Biochemist: The target is the DNA polymerase beta subunit from Thioalkalivibrio nitratireducens.

Target sequence: MRNASTIDPHTRSALAAFEPLVRKRYGAHFAGMVLFGSRARGDHRPDSDADVAIFIDATDDPIREQMDIAEDAYQVFLDTGVLIQPWVFTGRPDAPCASPAEGLLNAVEEEGLLF

Starting minibinder: SEELRRLDEEAIDLAFEFINGAVKLAVQTNPKKREELKEDLRELSREITDILNQIEEEDDNEDIRKIKREFKKMLPKVYQ

Predicted starting complex, target first:
Amino acid sequence: MRNASTIDPHTRSALAAFEPLVRKRYGAHFAGMVLFGSRARGDHRPDSDADVAIFIDATDDPIREQMDIAEDAYQVFLDTGVLIQPWVFTGRPDAPCASPAEGLLNAVEEEGLLF
Amino acid sequence: SEELRRLDEEAIDLAFEFINGAVKLAVQTNPKKREELKEDLRELSREITDILNQIEEEDDNEDIRKIKREFKKMLPKVYQ
């Protein structure tokens, strides 16, 4: 896992604001969160989004899950100035189930930082 | 079938992109970037609609109706 110590303070602040919202929403169904993309690699620009994979154990309405989490991300932007771009997957970070965004799963596996 | 499964997965993937794009538009203040985002969302809307119509012609099921209802709720945000 690349270089967790290079996560900038703004990204850390946004993740700290986002994680409680997601945990409250899913409770025991929450299976993990992974930062990926440019903010995980450490090559982001100040206005880059923060890509975050959210893993839950199952859903029968993935569009509703995505909409709900996107609202949480919007609130984090209002509070911190960093826009989280969330992606909901089923499964666990180390054993994801079938996902509509399989190409994105490769990026999560290669560059993701668990938090 | 496997083709229908792939179409379902593509529609959901594009809907995720649309939802994230709508939030990005909501926070963008630069008029030129806002117009670029709106155009991207219009293209996504057309692609999603085309896929959902293809699936509905072959198989009218509850999952597809749910996706269409949720997608229709998102459309007004593109015109704001």
């Amino acid at each position: 896992m690349r270089n967790a110590s290079t996560i900038d303070p703004h990204t850390r602040s946004a993740l700290a604001a986002f994680e409680p919202l997601v945990r409250k929403r899913y409770g025991a169904h929450f299976a993990g969160m992974v930062l990926f993309g440019s903010r995980a690699r450490g090559d982001h620009r100040p206005d880059s989004d923060a890509d975050v994979a959210i893993f839950i154990d199952a859903t029968d309405d993935p569009i509703r899950e995505q909409m709900d989490i996107a609202e949480d991300a919007y609130q984090v932007f209002l509070d911190t100035g960093v826009l989280i771009q969330p992606w909901v997957f089923t499964g666990r970070p180390d054993a994801p189930c079938a996902s509509p965004a399989e190409g994105l799963l490769n990026a999560v596996e290669e560059e993701g930082l668990l938090f | 079938s496997e083709e229908l499964r792939r179409l379902d997965e593509e529609a959901i993937d594009l809907a995720f992109e649309f939802i994230n794009g709508a939030v990005k538009l909501a926070v963008q203040t630069n008029p030129k970037k806002r117009e670029e985002l709106k155009e991207d969302l219009r293209e996504l809307s057309r692609e999603i609609t085309d896929i959902l119509n293809q699936i509905e012609e072959e198989d009218d099921n509850e999952d597809i109706r749910k996706i269409k209802r949720e997608f229709k709720k998102m459309l007004p945000k593109v015109y704001q």

Structural biologist: All structures and binding outcomes here are computed, and none is measured.

Biochemist: Keep or toss p.Asp13Thr in the binder?

Structural biologist: Either; predicted binding hardly changes, so the starting design remains our reference. Asp13, in helix 1, rests against target Pro100 and Ala101. Threonine only grazes them, suggesting that this contact contributes little.

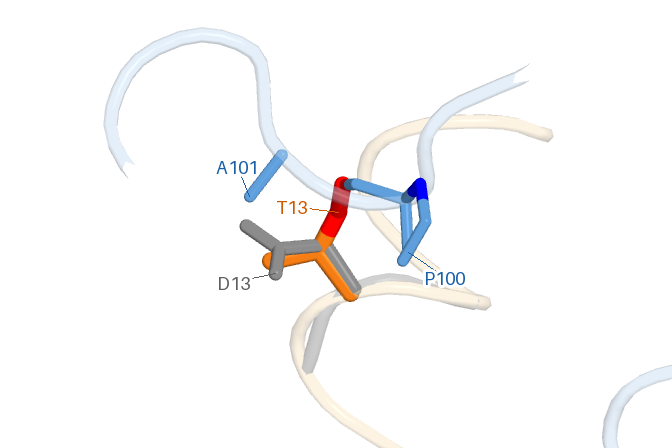
p.Asp13Thr beside target Pro100 and Ala101, with the old side chain gray, the new orange and target residues blue. Only one of the repeated predictions is pictured each time, with dashes for its possible hydrogen bonds; the description keeps to bonds found in a majority of the models.

Biochemist: Does p.Val27Trp loosen the binder's hold?

Structural biologist: Yes, the predicted hold is far weaker. Val27, in helix 1, fits against target Tyr74 and Phe77. Tryptophan yields no reliable pose, perhaps because its indole is too bulky there.

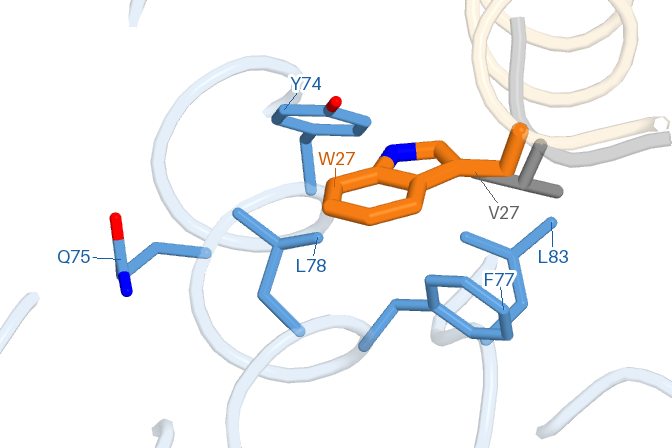
p.Val27Trp overlaid on the reference pose, near target Tyr74 and Phe77.

Biochemist: What would you expect from p.Glu70Gly with p.Met74Val?

Structural biologist: Probably no real change, so neither is kept. In helix 3, glycine removes a negative charge near target Asp61 but loses most packing against target Ile63. Valine preserves methionine's contact with target Met67, while binder Lys73 approaches the likewise positive target Arg64. Gains and losses may cancel.

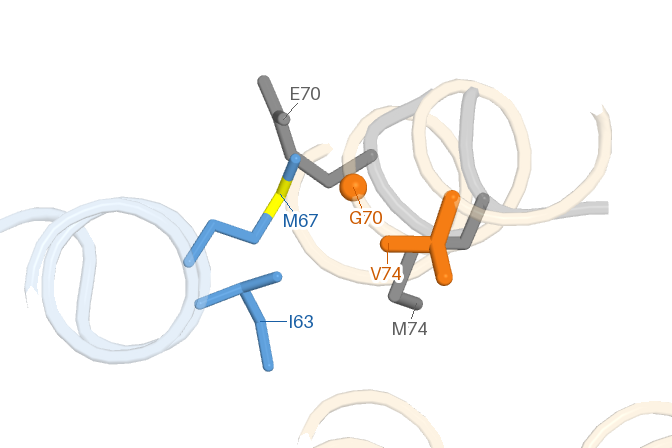
p.Glu70Gly and p.Met74Val with target Ile63 and Met67.

Biochemist: How do p.Ile19Leu and p.Ile67Met affect the bound state?

Structural biologist: The modelled complex is greatly destabilised. Leucine retains isoleucine's contacts with target Gln66 and Met67, while position 67 loses its faint touch on target Ile63. Binder Asp13 and Val23 lose target Ala101 and Ala70, respectively. Helix 1 may sit less snugly, but neither substitution can be singled out.

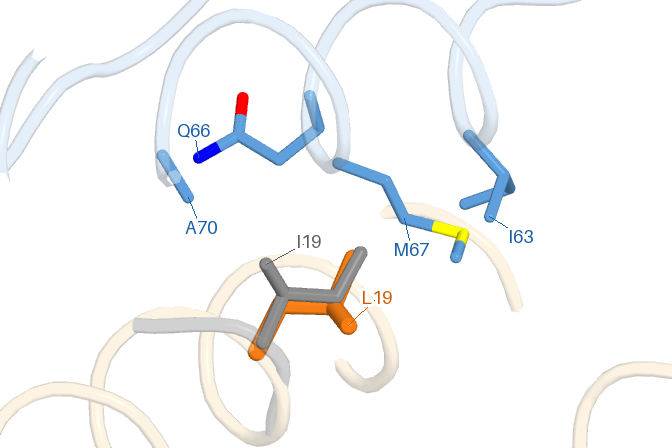
p.Ile19Leu near target Gln66 and Met67.

Biochemist: Tell me what p.Phe16Trp with p.Glu70Trp does to affinity.

Structural biologist: Predicted affinity falls sharply. Phe16, in helix 1, nestles among target Pro62, Ile63, Gln66, Trp87, Val88 and Pro100, and Glu70 lies against target Ile63. With both tryptophans, no dependable pose emerges, plausibly through crowding.

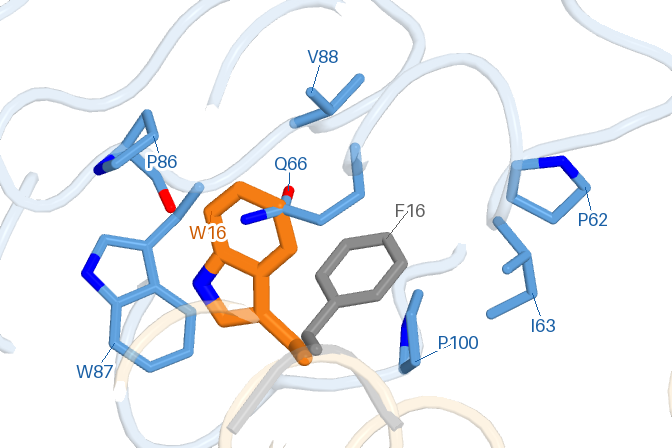
p.Phe16Trp overlaid on the reference pose, among target Pro62, Ile63, Trp87 and Val88.

Biochemist: Is p.Lys66Arg one to keep or toss?

Structural biologist: Either; computed binding is similar, and the reference stands. Lys66, in helix 3, skims target Asp60, whereas arginine forms a salt bridge with target Asp61. Competition from water may limit that pair's value.

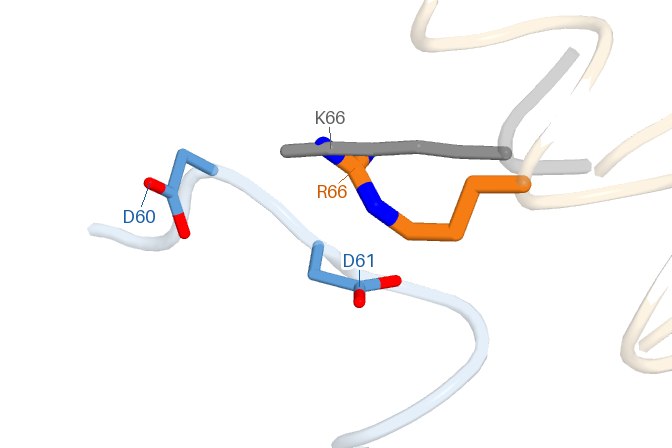
p.Lys66Arg beside target Asp60 and Asp61.

Biochemist: Do p.Glu9His and p.Lys33Arg weaken the hold?

Structural biologist: No, the predicted hold is much the same, and neither is adopted. Glu9 in helix 1 brushes target Pro100, and Lys33 in helix 2 brushes target Asp47. Neither replacement makes lasting contact, and binder Asp13 loses target Ala101. These contacts seem peripheral.

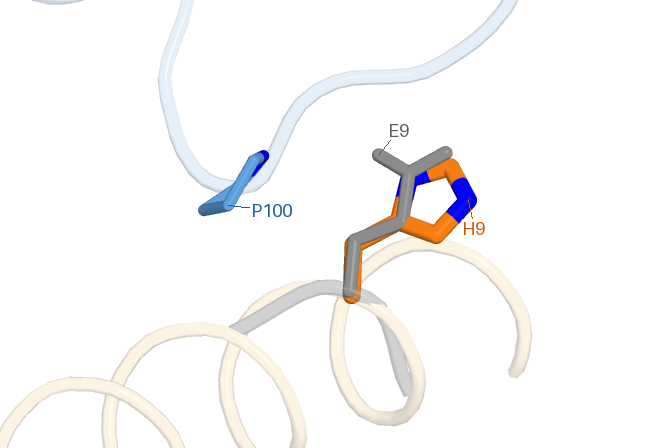
p.Glu9His near target Pro100.

Biochemist: What should p.Glu17Arg with p.Lys66Ser do to binding strength?

Structural biologist: Probably strengthen it, and this candidate becomes the reference. Arginine lies against target Trp87, as glutamate does, and a cation may suit that aromatic ring better. Serine trades a glancing contact with target Asp60 for packing on target Ile63. Binder Lys33 gains a salt bridge to target Asp47, while binder Asp63 and Ile67 settle against target Pro62 and Ile63, respectively. Neither substitution can claim sole credit.

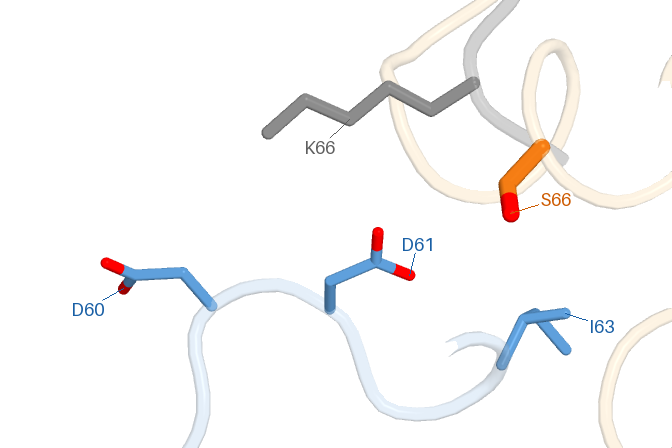
p.Lys66Ser with target Asp60, Asp61 and Ile63.

Biochemist: How would you characterise the impact of p.Ile12Lys with p.Phe16Leu?

Structural biologist: The predicted bound state is destabilised. Lysine adds target Pro62 and Ile63 to isoleucine's contact with Pro100, but brings charge to a nonpolar patch. Leucine loses the ring's contacts with target Pro62, Ile63 and Val88, probably underfilling the site. Binder Asp63 and Ser66 also lose their packing.

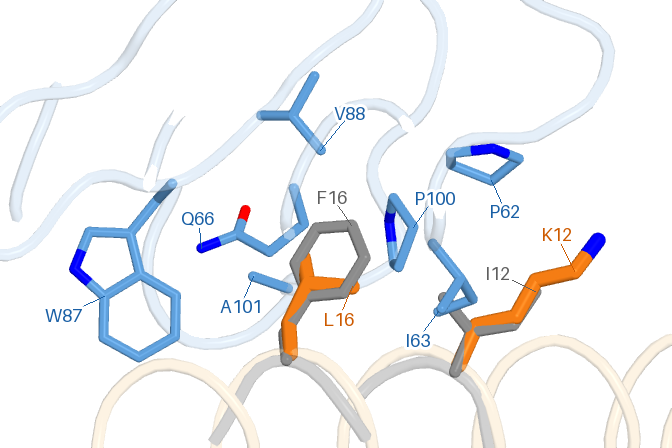
p.Phe16Leu and p.Ile12Lys among target Pro62, Ile63, Trp87 and Pro100.

Biochemist: Tell me how affinity responds to p.Phe16His with p.Ser66Glu.

Structural biologist: It drops steeply in the prediction, with no trustworthy pose. Histidine is more polar than the phenylalanine filling that largely hydrophobic site. Glutamate replaces the serine against target Ile63, bringing negative charge toward an acidic target loop. Either could be responsible.

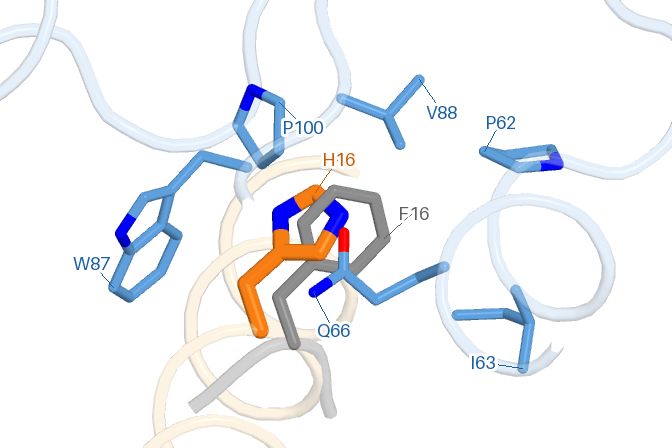
p.Phe16His overlaid on the reference pose, near target Ile63, Trp87 and Val88.

Biochemist: Keep or toss p.Phe16Asn, p.Ile19Phe and p.Asp63Leu together?

Structural biologist: Toss; predicted binding is much worse. Asparagine hydrogen-bonds to target Gln66 and touches Trp87, but abandons the ring's other contacts. Phe19 swaps target Gln66 for Ile63, and Leu63 spreads from target Pro62 onto Ile63 and Pro100. The binder shifts, and its Asn20 loses a hydrogen bond to target Gln66. The added hydrophobic contact apparently cannot compensate.

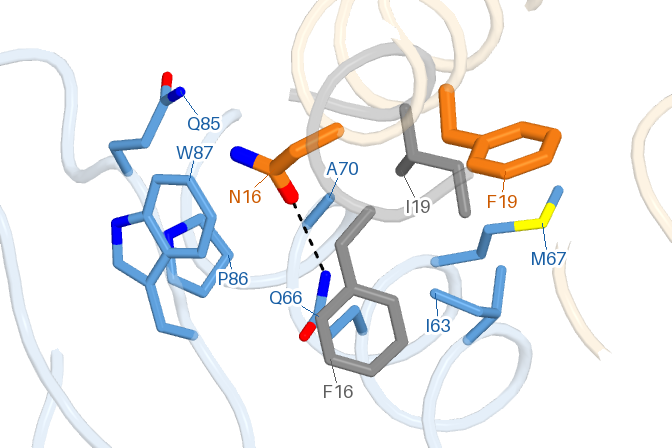
p.Phe16Asn and p.Ile19Phe near target Ile63, Gln66, Met67 and Trp87.

Biochemist: Is the hold reduced by p.Arg17Phe with p.Asn20Leu?

Structural biologist: Yes, the computed hold is greatly reduced. Phenylalanine retains arginine's contact with target Trp87. Asn20, in helix 1, hydrogen-bonds to target Gln66, Gln85 and the Pro86 backbone; leucine packs nearby but cannot make those bonds, a likely cost. Binder Phe16 also loses target Val88.

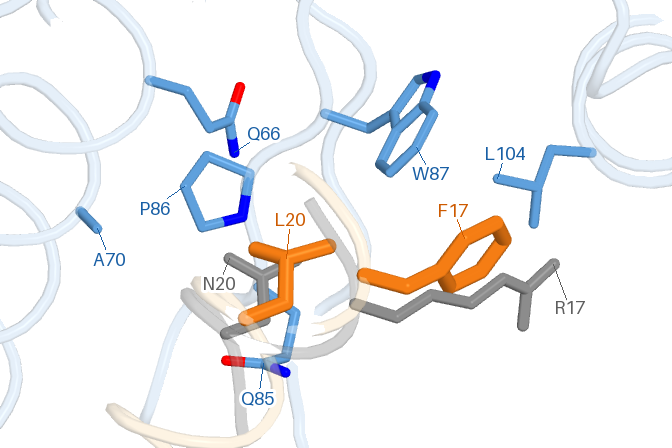
p.Asn20Leu and p.Arg17Phe near target Gln66, Gln85, Pro86 and Trp87.

Biochemist: What, if anything, would you expect p.Asp63Thr to do?

Structural biologist: Probably strengthen binding, making this the new reference. Asp63, in helix 3, touches target Pro62 but sits near the negative target Asp61. Neutral threonine keeps the packing and presumably relieves repulsion. Binder Glu70 also gains a salt bridge with target Arg64.

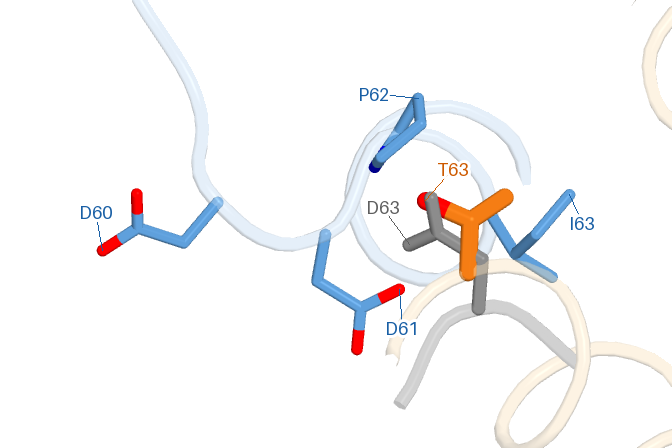
p.Asp63Thr beside target Asp61 and Pro62.

Biochemist: What is the impact of p.Arg5Glu on the bound state?

Structural biologist: It is essentially unaltered in the model, so Arg5 stays. Neither side chain, early in helix 1, makes sustained target contact, which probably explains why reversing the charge matters so little.

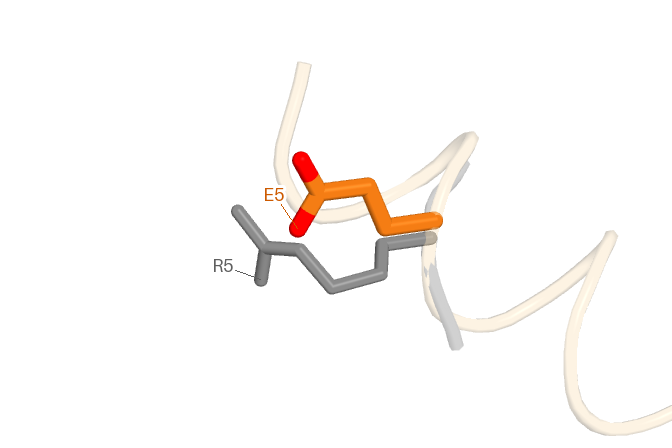
p.Arg5Glu, with no target residue close enough to draw.

Biochemist: Tell me what p.Glu9Asp, p.Ala15Met and p.Ala22Ile do to affinity.

Structural biologist: They raise predicted affinity, and all three helix 1 substitutions enter the reference. Methionine packs against target Ile63, which alanine scarcely reaches, and binder Met74 regains target Met67. Position 9 still only skims target Pro100, and position 22 still lacks stable contact. Extra hydrophobic packing is plausible, though no substitution is isolated.

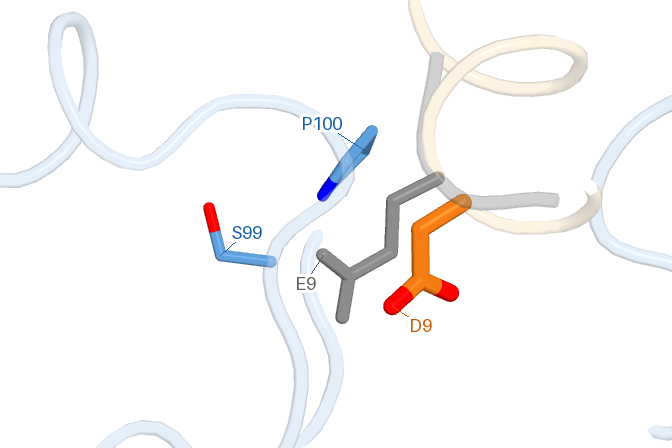
p.Glu9Asp near target Ser99 and Pro100.

Biochemist: Do we keep or toss p.Ile19Gln, p.Val23Ile and p.Lys24Arg?

Structural biologist: Toss; modelled binding worsens greatly. Polar glutamine retains target Gln66 but loses Met67. Ile23 keeps target Ala70 but exchanges Tyr74 for Leu83. Arginine preserves lysine's salt bridge to target Asp49 and packing on Leu83. Disrupted nonpolar packing may outweigh a new backbone hydrogen bond from binder Asn20 to target Gln85.

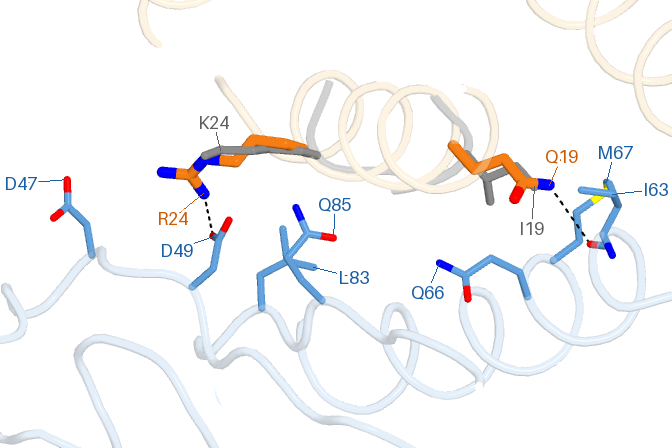
p.Ile19Gln and p.Lys24Arg with target Asp49, Gln66, Met67 and Leu83.

Biochemist: Do p.Phe16Arg, p.Asn20Ser and p.Ile67Val loosen the hold?

Structural biologist: Yes, drastically in the prediction, leaving no credible pose. Arginine puts charge into phenylalanine's hydrophobic site, serine may be too short for asparagine's hydrogen bonds, and valine trims a side chain lying against target Ile63. Their effects cannot be separated.

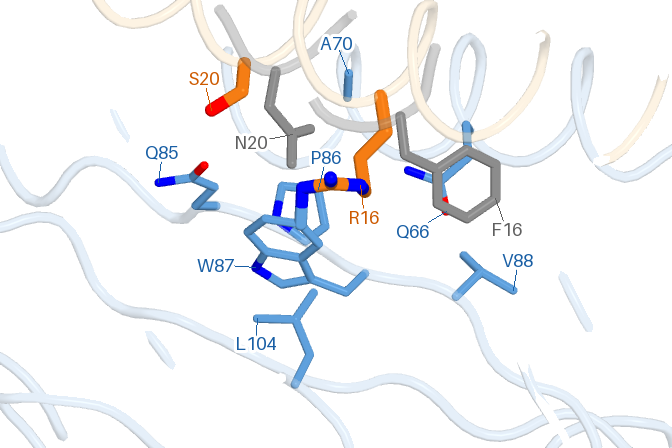
p.Phe16Arg and p.Asn20Ser overlaid near target Gln66, Pro86, Trp87 and Val88.

Biochemist: What would you expect of p.Met15Phe?

Structural biologist: Probably little change in binding, so Met15 stays. Both side chains pack on target Ile63, although binder Thr63 loses target Pro62. Either hydrophobic shape seems acceptable.

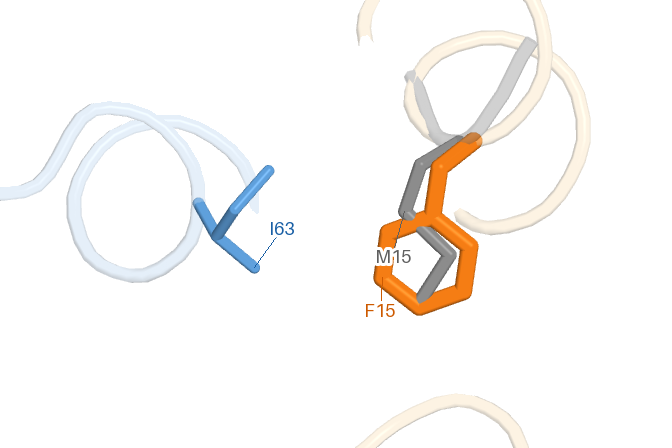
p.Met15Phe beside target Ile63.

Biochemist: Which design comes out best overall?

Structural biologist: The one carrying p.Glu9Asp, p.Ala15Met, p.Glu17Arg, p.Ala22Ile, p.Asp63Thr and p.Lys66Ser, predicted to bind far better than the start.

Final sequence: SEELRRLDDEAIDLMFRFINGIVKLAVQTNPKKREELKEDLRELSREITDILNQIEEEDDNETIRSIKREFKKMLPKVYQ

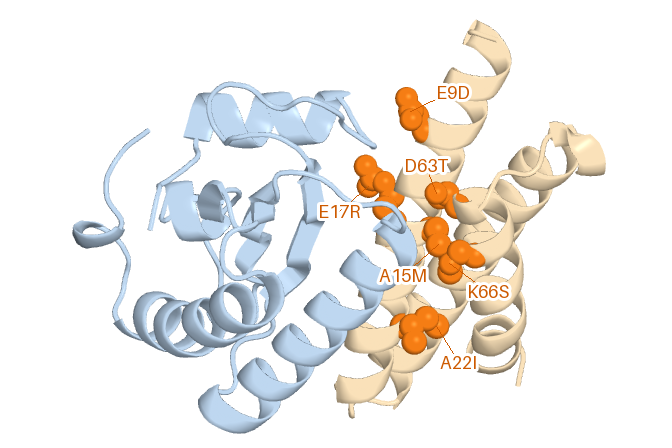
The final complex, with the target pale blue, the binder pale orange and substituted side chains as orange spheres.

Biochemist: What does this target want from a binder?

Structural biologist: The predictions favor a closely fitted helix 1: Phe16 among target Pro62, Ile63, Trp87 and Val88; Asn20 hydrogen-bonding to target Gln66 and the Pro86 backbone; and compact, branched Ile19, Val23 and Val27 along target Met67, Ala70, Tyr74 and Phe77. Every candidate altering these binder positions fares worse, though only Val27 changes alone.

Around that core, they favor methionine or phenylalanine at binder position 15, Arg17 against target Trp87, and small, neutral Thr63 and Ser66 near target Pro62 and Ile63. Binder Lys24, Lys33 and Glu70 pair with target Asp49, Asp47 and Arg64, respectively, although an added salt bridge need not help. They argue against negative charge near target Asp61, tryptophan at binder position 27, and sacrificing Phe16's ring or Asn20's hydrogen bonds.